The target is bacterial tRNA(Ile)-lysidine synthase, possibly a single domain of it: MQFGRFRVAARLARCQGPASVAEPALARDRLPATLTVRSWRPGDRIRPLGLGGTKTLQDVFTDAKVPRALRAELPVVEAAGEIAWVAGVCVSERFAARPREPAVVLSARLARGDGDSAEG

The starting binder is a nanobody: EVQLQASGGGLVQAGGSLRLSCAASRSISDALFLGWYRQAPGKQRELVASILSDGKTKYPDSVKGRFAISRDNAENTVYLQMNSLKPEDTAVYYCNTYYLGEGSFWGQGTQVTVSS

Backbone model:
């Protein structure tokens, strides 16, 4: 799936360890059939894994020192109206898989412009 | 881990020019953000130029038209061309990269001193 300059992908796997913000493992049994990829919006909130509470995405970006110019370009993955992942920045504890759980592993990479820009 | 080495600073008279370089220890072609910040003594670090993966650049009003950021992916180097320098541009200049999932990396900085 394309989102701006990113290729966002999902694969089935069994969670092998602690959650990664780069390739999070989300518990398969807690996800809806479809996920939404969008830009963040003012007022968006997430429950960051390991924090014990909620934060606005404004605070998440500030605390993670995400450059302001990037914030609107980062993929935000939403599951059933709740934010599950901010690509490379934050994983929601509500969806993070435990070790050995069946999981959906997400990734986001810059699209290189090679060979994938058209259906053929 | 990315190591960044900024260079090209020095003493220059007002109205002069300098070009800063920032050499990265790994490819910058995958960086989402490349930027130059500066910090004067007793002040907060401020962004003075950025370039995104799509080539878009941004500058604050204080340097717009005088500073230009560029990148050379083959040399893994980011540049800051600074023209029409003013004494208020005196600061330590830092380069910065952001990689998805790895976060920000910072150089040690290079001193720029603009005398009147």
């Amino acid at each position: 799936m394309q989102f701006g300059r990113f290729r966002v992908a999902a694969r089935l796997a069994r969670c092998q360890g602690p959650a990664s913000v780069a390739e999070p493992a989300l518990a398969r049994d807690r996800l809806p059939a479809t996920l939404t990829v969008r830009s963040w919006r003012p007022g968006d909130r997430i429950r960051p894994l390991g924090l014990g509470g909620t934060k606005t995405l404004q605070d998440v970006f500030t605390d993670a020192k995400v450059p302001r110019a990037l914030r609107a370009e980062l993929p935000v993955v939403e599951a059933a109206g709740e934010i599950a992942w901010v690509a490379g920045v934050c994983v929601s504890e509500r969806f993070a898989a435990r070790p050995r759980e069946p999981a959906v592993v997400l990734s986001a990479r810059l699209a290189r412009g090679d060979g994938d820009s058209a259906e053929g | 881990e990315v190591q960044l080495q900024a260079s090209g600073g020095g003493l220059v008279q007002a109205g002069g020019s300098l070009r800063l370089s920032c050499a990265a220890s790994r490819s910058i072609s995958d960086a989402l953000f490349l930027g130059w910040y500066r910090q004067a003594p007793g002040k907060q670090r401020e962004l003075v130029a950025s370039i995104l993966s799509d080539g878009k650049t941004k500058y604050p009003d204080s340097v717009k038209g005088r500073f230009a950021i560029s990148r050379d992916n083959a040399e893994n180097t980011v540049y800051l061309q600074m023209n029409s320098l003013k004494p208020e541009d005196t600061a330590v200049y830092y380069c910065n990269t952001y990689y998805l999932g790895e976060g920000s990396f910072w150089g040690q900085g290079t001193q720029v001193t603009v005398s009147s």

Residues are numbered sequentially along each chain, not by an antibody scheme. All structures and binding outcomes here are computed predictions, with no measurements behind them.

The site is largely hydrophobic. Target Val66, Pro67 and Leu70 lie where a loop runs into a helix, Phe6, Ala108 and Leu110 sit on strands, and Ala87 and Gly88 belong to another loop. Target Arg5, Lys65 and Glu73 add charge. The nanobody meets this surface with its three binding loops, CDR1, CDR2 and CDR3. Each variant is made from the running best and compared with it.

## L32S

Binder Leu32, in CDR1, rests against target Phe6, Leu70 and Leu110. What happens when a small, polar serine takes its place?

Result: Predicted binding is reduced, and the variant has no reliably modelled position on the target. Serine probably leaves these three hydrophobic side chains poorly covered. Leu32 stays.

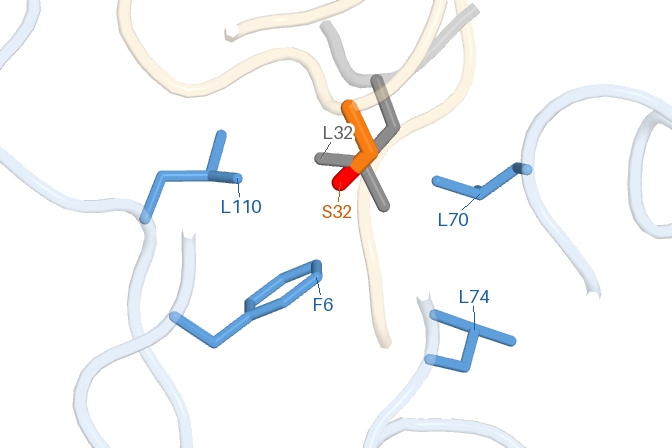
L32S, with the old side chain in gray, the new one in orange, and target Phe6, Leu70, Leu74 and Leu110 in blue. Only one of the repeated predictions is pictured each time, with dashes for its possible hydrogen bonds; the text counts only contacts that most of the models share.

## F33V

Next along CDR1, Phe33 lies against target Pro67 and Leu70. How does valine, still hydrophobic but shorter and branched, compare?

Result: Computed binding goes down sharply, leaving the arrangement of the complex uncertain. Aromatic rings often pack well against proline, and valine likely lacks the necessary reach and flat face. Phe33 is kept.

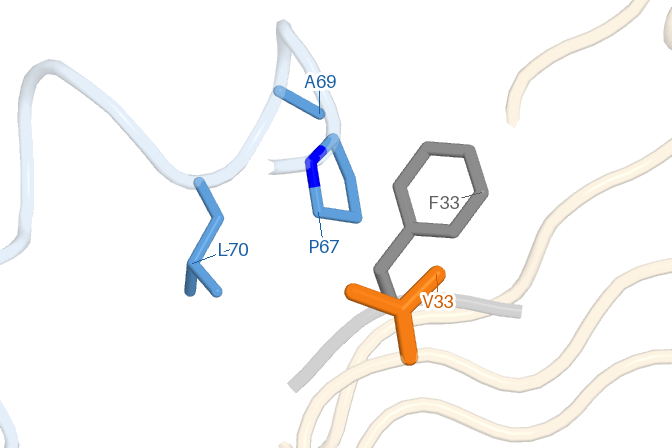
F33V beside target Pro67, Ala69 and Leu70.

## Y98T

Binder Tyr98, in CDR3, covers target Val66, Pro67 and Leu70. What follows from threonine, which has a hydroxyl but no ring?

Result: Predicted binding is greatly reduced, and no trustworthy placement emerges. Threonine is presumably too short to span this patch, so Tyr98 remains.

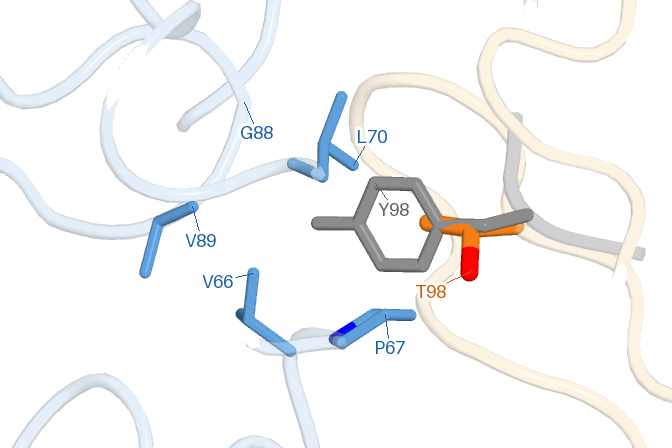
Y98T with target Val66, Pro67, Leu70, Gly88 and Val89.

## F33V and S104E

Valine again replaces binder Phe33, the ring against target Pro67 and Leu70. Meanwhile CDR3 Ser104, which grazes target Lys65, becomes glutamate. How does the pair fare with a negative charge near that lysine?

Result: Computed binding goes down steeply. Without a dependable structure, there is no evidence of a salt bridge. F33V alone is damaging enough to explain the outcome, so the effect of S104E is unknown. Neither is kept.

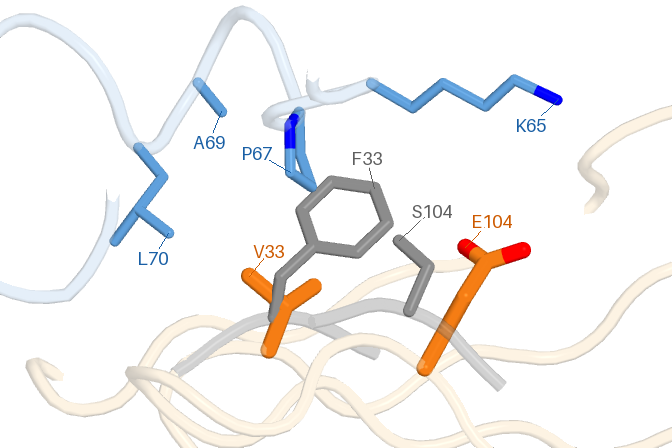
F33V and S104E near target Lys65, Pro67, Ala69 and Leu70.

## L32F and S53A

Binder Leu32 contacts target Phe6, Leu70 and Leu110, while CDR2 Ser53 hydrogen-bonds to target Arg5 and also touches Leu110. What if the first grows into phenylalanine and the second loses its hydroxyl?

Result: Predicted binding is much reduced, and the new contacts cannot be read with confidence. Crowding by the ring, loss of the hydrogen bond, or both could be responsible. Both substitutions are dropped.

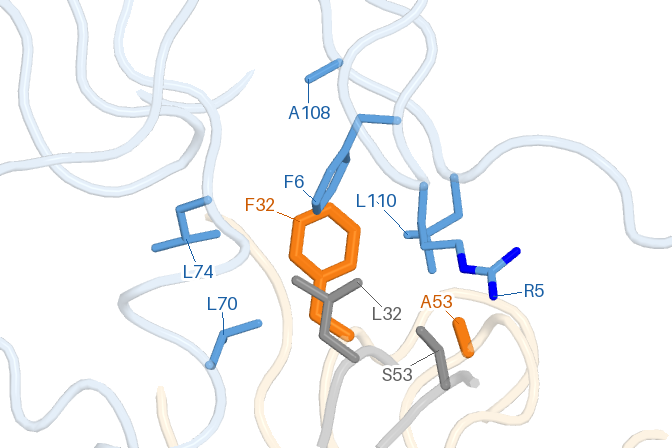
L32F and S53A among target Arg5, Phe6, Leu70 and Leu110.

## L100A

Binder Leu100, in CDR3, sits on target Ala87, Gly88 and Ala108. What does trimming it to alanine do?

Result: Computed binding goes down, and the binder's placement becomes unclear. These target residues have little or no side chain, so the binder probably has to supply the bulk that fills the space. Leu100 stays.

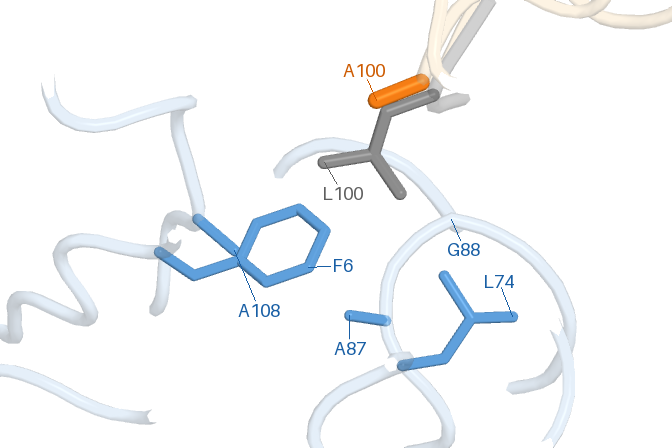
L100A laid onto the earlier design's pose, with target Phe6, Leu74, Ala87, Gly88 and Ala108.

## L52F and Y98F

CDR2 Leu52 only brushes target Ala69, Leu70 and Glu73, whereas binder Tyr98 lies against target Val66, Pro67 and Leu70. How does phenylalanine suit both positions?

Result: There is a large fall in predicted binding, with no convincing model of the complex. This variant cannot separate the added bulk at 52 from the missing hydroxyl at 98. The starting design is still the running best.

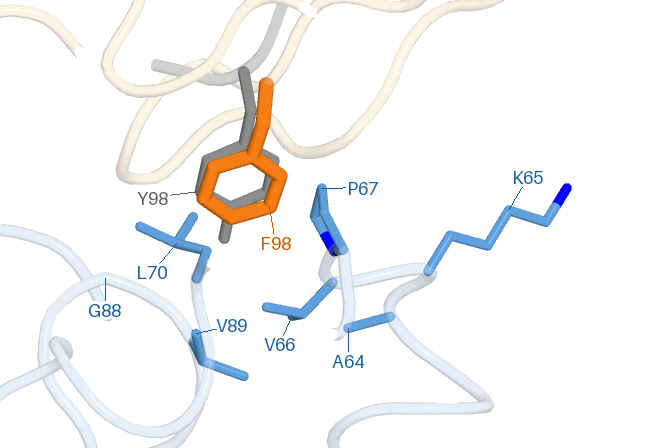
The Y98F substitution of this pair, with target Val66, Pro67, Leu70, Gly88 and Val89.

## S104L

Binder Ser104 makes only glancing contact with target Lys65. What happens when this peripheral residue becomes leucine?

Result: Predicted binding is improved, and S104L enters the running best. Leu104 lightly touches target Lys65 and Pro67, while binder Phe33 loses its packing against target Leu70. Leucine may suit the proline ring and the hydrocarbon stem of lysine, but such faint contacts do not fully explain the gain.

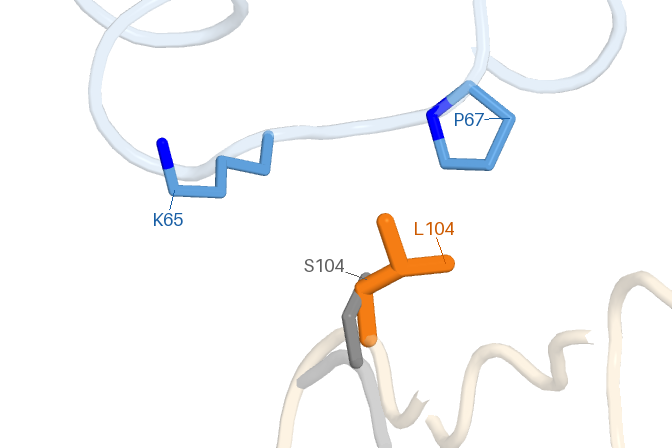
S104L beside target Lys65 and Pro67.

## D30E

CDR1 Asp30 just reaches target Leu110. Does it matter if the same charge sits on a longer side chain?

Result: Predicted binding is essentially unchanged. Glu30 makes the same marginal contact, which suggests that either acid faces mostly solvent. The running best keeps Asp30.

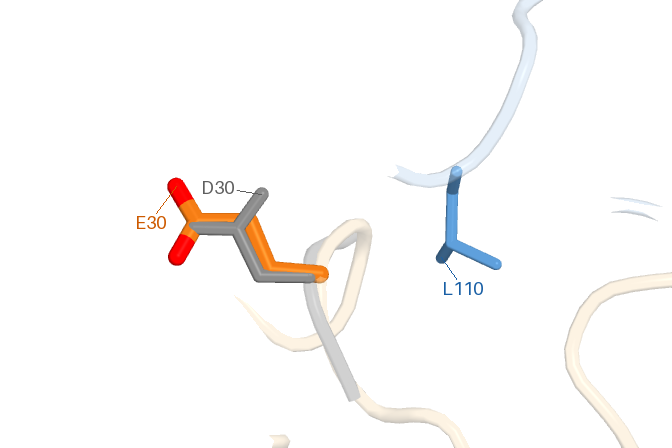
D30E near target Leu110.

## L52W

In the running best, binder Leu52 leans on Glu73 of the target helix. What does the much larger tryptophan do here?

Result: Computed binding goes down a long way, and the complex cannot be modelled reliably. The space beside the helix may be too tight for an aromatic ring, which would also fit the pair containing L52F. Leu52 is retained.

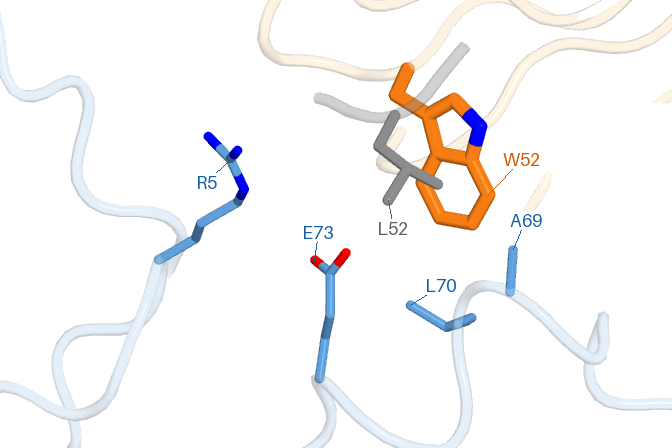
L52W with target Arg5, Ala69, Leu70 and Glu73.

## S29A

CDR1 Ser29 skims target Leu110. What is the effect of removing its hydroxyl?

Result: Computed binding holds about level. Ala29 touches the same leucine just as lightly, so the hydroxyl seems to contribute little. The substitution is not carried forward.

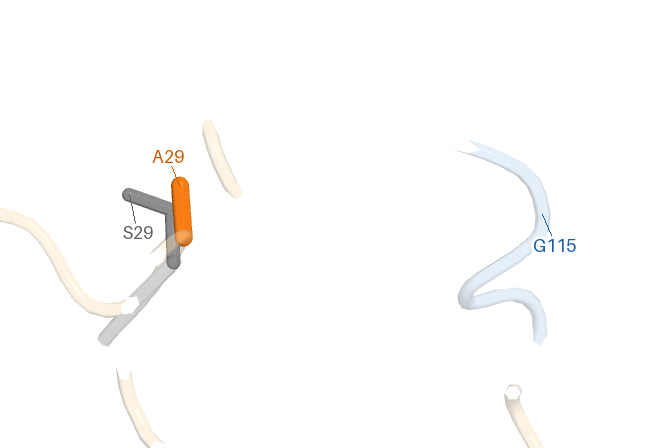
S29A shown with target Gly115.

## L32F and D54E

Binder Leu32 nestles among target Phe6, Leu70 and Leu110. CDR2 Asp54 lies against target Arg5, close to the like charge of target Glu73. What if both binder side chains grow?

Result: Predicted binding is strongly reduced, with no clear bound arrangement, and neither substitution is kept. Both variants containing L32F fare badly, which suggests crowding at 32, but neither isolates it. The longer Glu54 might also meet more repulsion from target Glu73.

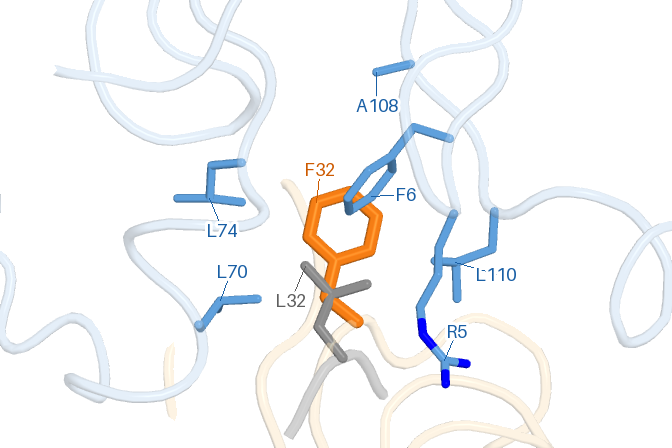
The L32F substitution of this pair, with target Arg5, Phe6, Leu70 and Leu110.

## Y98F

Binder Tyr98 spans target Val66, Pro67 and Leu70. What happens when deleting its hydroxyl is the only change?

Result: Computed binding goes down sharply, so Tyr98 stays. Phe98 meets the same residues, but the binder shifts and its Asp54 gains a salt bridge to target Arg5. The hydroxyl may help set the binder's orientation, although no hydrogen-bond partner is identified and the contacts do not explain so large a loss.

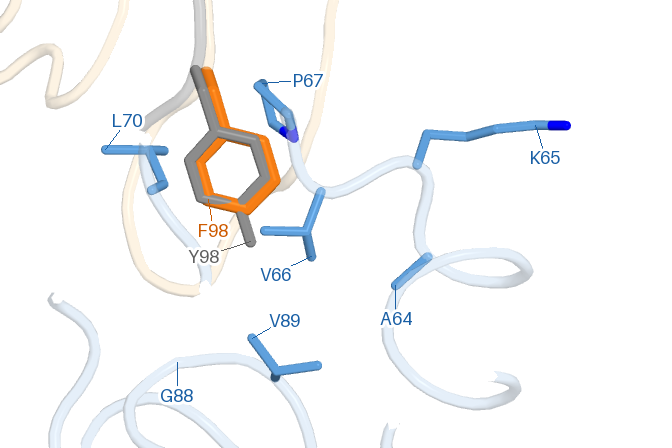
Y98F with target Val66, Pro67, Leu70, Gly88 and Val89.

## L104M

Binder Leu104 has light contact with target Lys65 and Pro67. How does the longer, unbranched methionine compare?

Result: Predicted binding is reduced, even though Met104 packs more fully against both residues. The contacts alone do not account for this; ordering a more flexible chain may cost more than the packing returns. Leu104 remains.

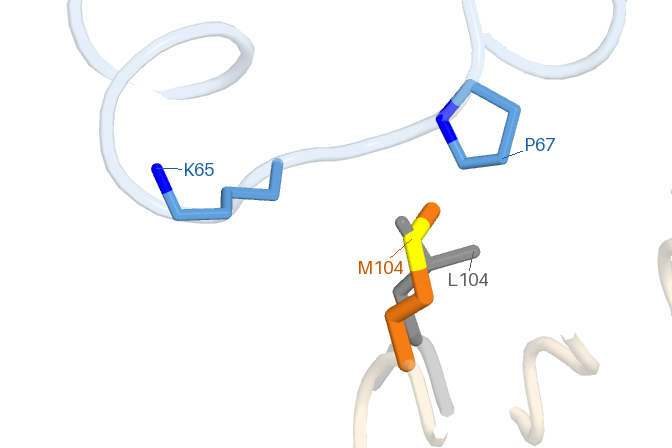
L104M beside target Lys65 and Pro67.

## Y98I

The target partners of binder Tyr98, namely Val66, Pro67 and Leu70, are all nonpolar. How does a purely aliphatic isoleucine suit them?

Result: Predicted binding is greatly reduced, and the binder's position is left in doubt. Hydrophobicity alone appears insufficient: like threonine, isoleucine branches near the backbone and lacks the ring's reach. Tyr98 is kept.

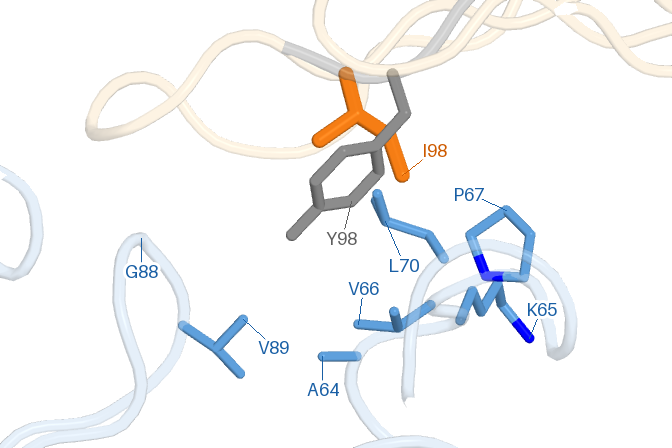
Y98I facing target Val66, Pro67, Leu70, Gly88 and Val89.

## D30Y and G101S

Binder Asp30 grazes target Leu110, and CDR3 Gly101 brushes target Val21, Ala22 and Gly88. What comes of enlarging both, to tyrosine and serine?

Result: Computed binding stays about the same. Tyr30 makes slight contact with target Leu110, Arg112 and Glu119, and Ser101 settles against target Ala22. Both positions seem tolerant, though opposing effects could cancel. Neither substitution is adopted.

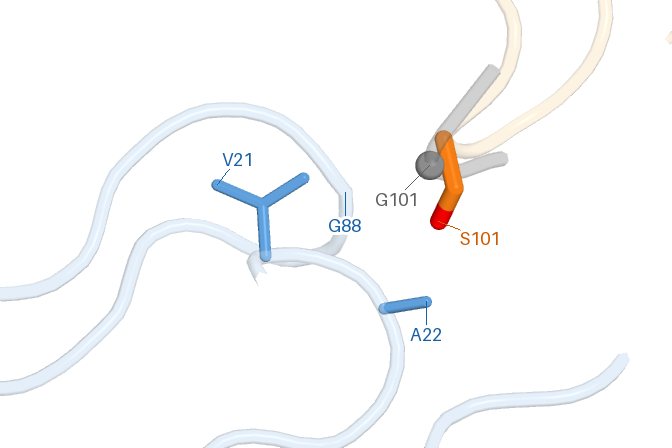
The G101S substitution of this pair, with target Val21, Ala22 and Gly88.

## Y98W

What if binder Tyr98, lying over target Val66, Pro67 and Leu70, gives way to the double ring of tryptophan?

Result: Predicted binding is reduced, though less severely than with threonine, phenylalanine or isoleucine. Trp98 keeps the old contacts and adds target Val89. The series suggests a preference for an aromatic ring bearing a polar group, with tyrosine the closest fit. Tyr98 stays.

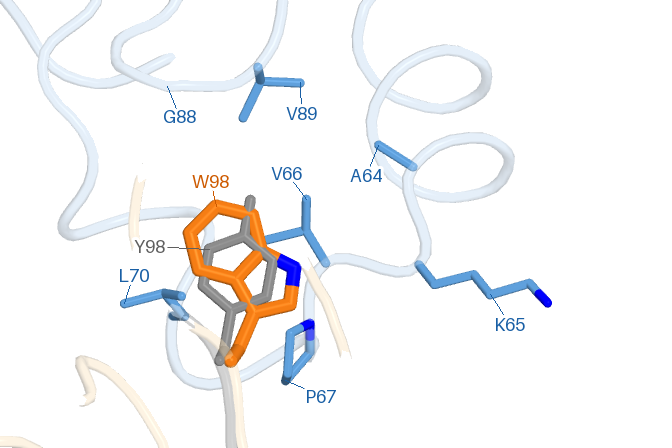
Y98W among target Val66, Pro67, Leu70, Gly88 and Val89.

## S53F

In the running best, CDR2 Ser53 touches target Leu110, without the starting design's hydrogen bond to target Arg5. What does phenylalanine do in its place?

Result: Computed binding goes up, and S53F joins the running best. Phe53 keeps the contact with target Leu110 and extends to Arg5, Phe6, Leu70 and Glu73. The ring likely fills room that serine leaves empty between strands and helix, covering hydrophobic residues and the nonpolar stems of the charged ones.

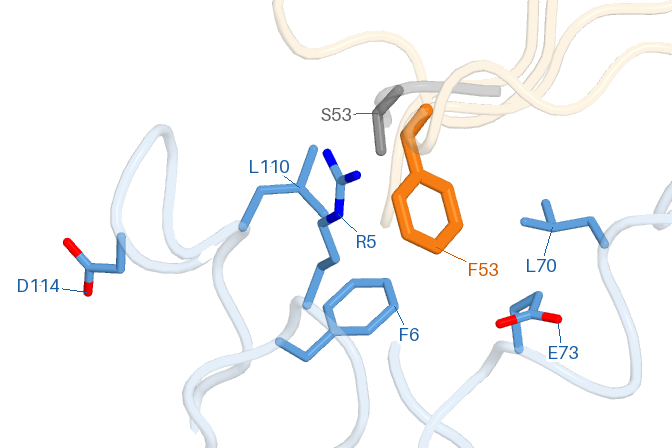
S53F with target Arg5, Phe6, Leu70, Glu73 and Leu110.

## D30E and L100F

Binder Asp30 now has no consistent target contact, while binder Leu100 still sits on target Ala87, Gly88 and Ala108. How do glutamate at 30 and phenylalanine at 100 fare together?

Result: Predicted binding is improved, and both substitutions are kept. Phe100 retains leucine's partners and adds target Phe6, Ala22 and Trp85, while Glu30 finds no steady partner. Since D30E alone makes little difference in an earlier design, L100F probably supplies the gain by filling a hydrophobic hollow. That reading also fits the loss with alanine.

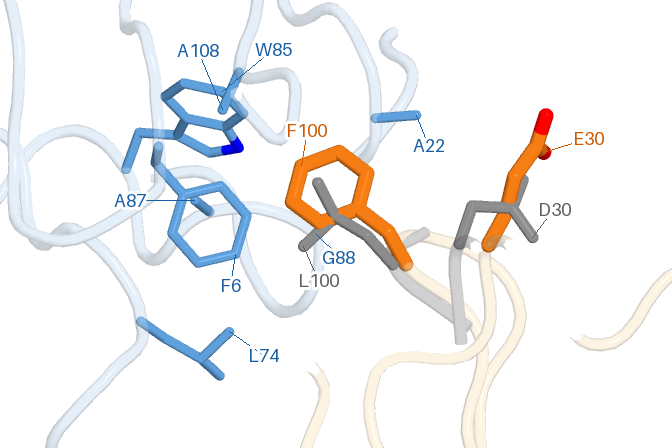
L100F and D30E, with target Phe6, Ala22, Trp85, Ala87, Gly88 and Ala108.

## The final design

The overall best carries D30E, S53F, L100F and S104L. Its predicted binding is greatly improved over the start, and its interface is modelled with confidence.

Its sequence is: EVQLQASGGGLVQAGGSLRLSCAASRSISEALFLGWYRQAPGKQRELVASILFDGKTKYPDSVKGRFAISRDNAENTVYLQMNSLKPEDTAVYYCNTYYFGEGLFWGQGTQVTVSS

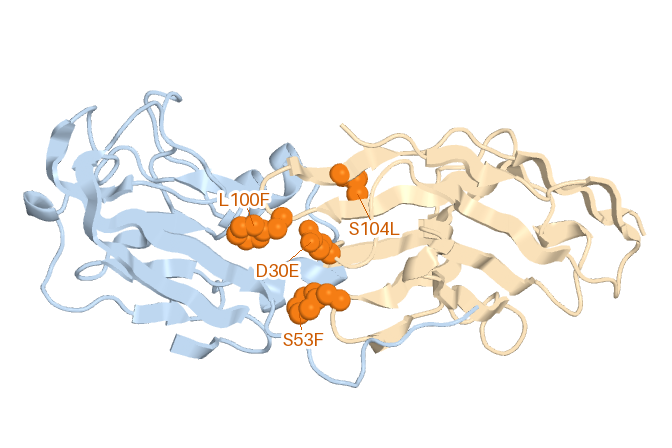
The whole final complex, with the target in pale blue, the binder in pale orange and the side chains that differ from the start as orange spheres.

## What this target wants

The predictions favor hydrophobic side chains sized to each position. Phenylalanine suits binder position 53, between target Leu70 and Leu110, and apparently position 100, where it reaches target Trp85. Both rings meet target Phe6, as does binder Leu32. Over target Pro67, the favored binder residues are Phe33 and Tyr98, hydroxyl included.

Around this core, the predictions favor leucine at binder position 52, against the target helix, and leucine over serine or methionine at 104, beside target Lys65. In the final model, binder Gly101 adds a backbone hydrogen bond to target Gly88. Binder positions 29 and 30 appear to matter little.

The changes to avoid are shrinking binder residues 32, 33 or 100, replacing Tyr98, and putting tryptophan at 52. Phenylalanine at 32 or 52 is suspect, though seen only in pairs. Added contact does not by itself improve predicted binding, as Met104 and Trp98 show; extra bulk seems to pay where the target leaves nonpolar space unfilled.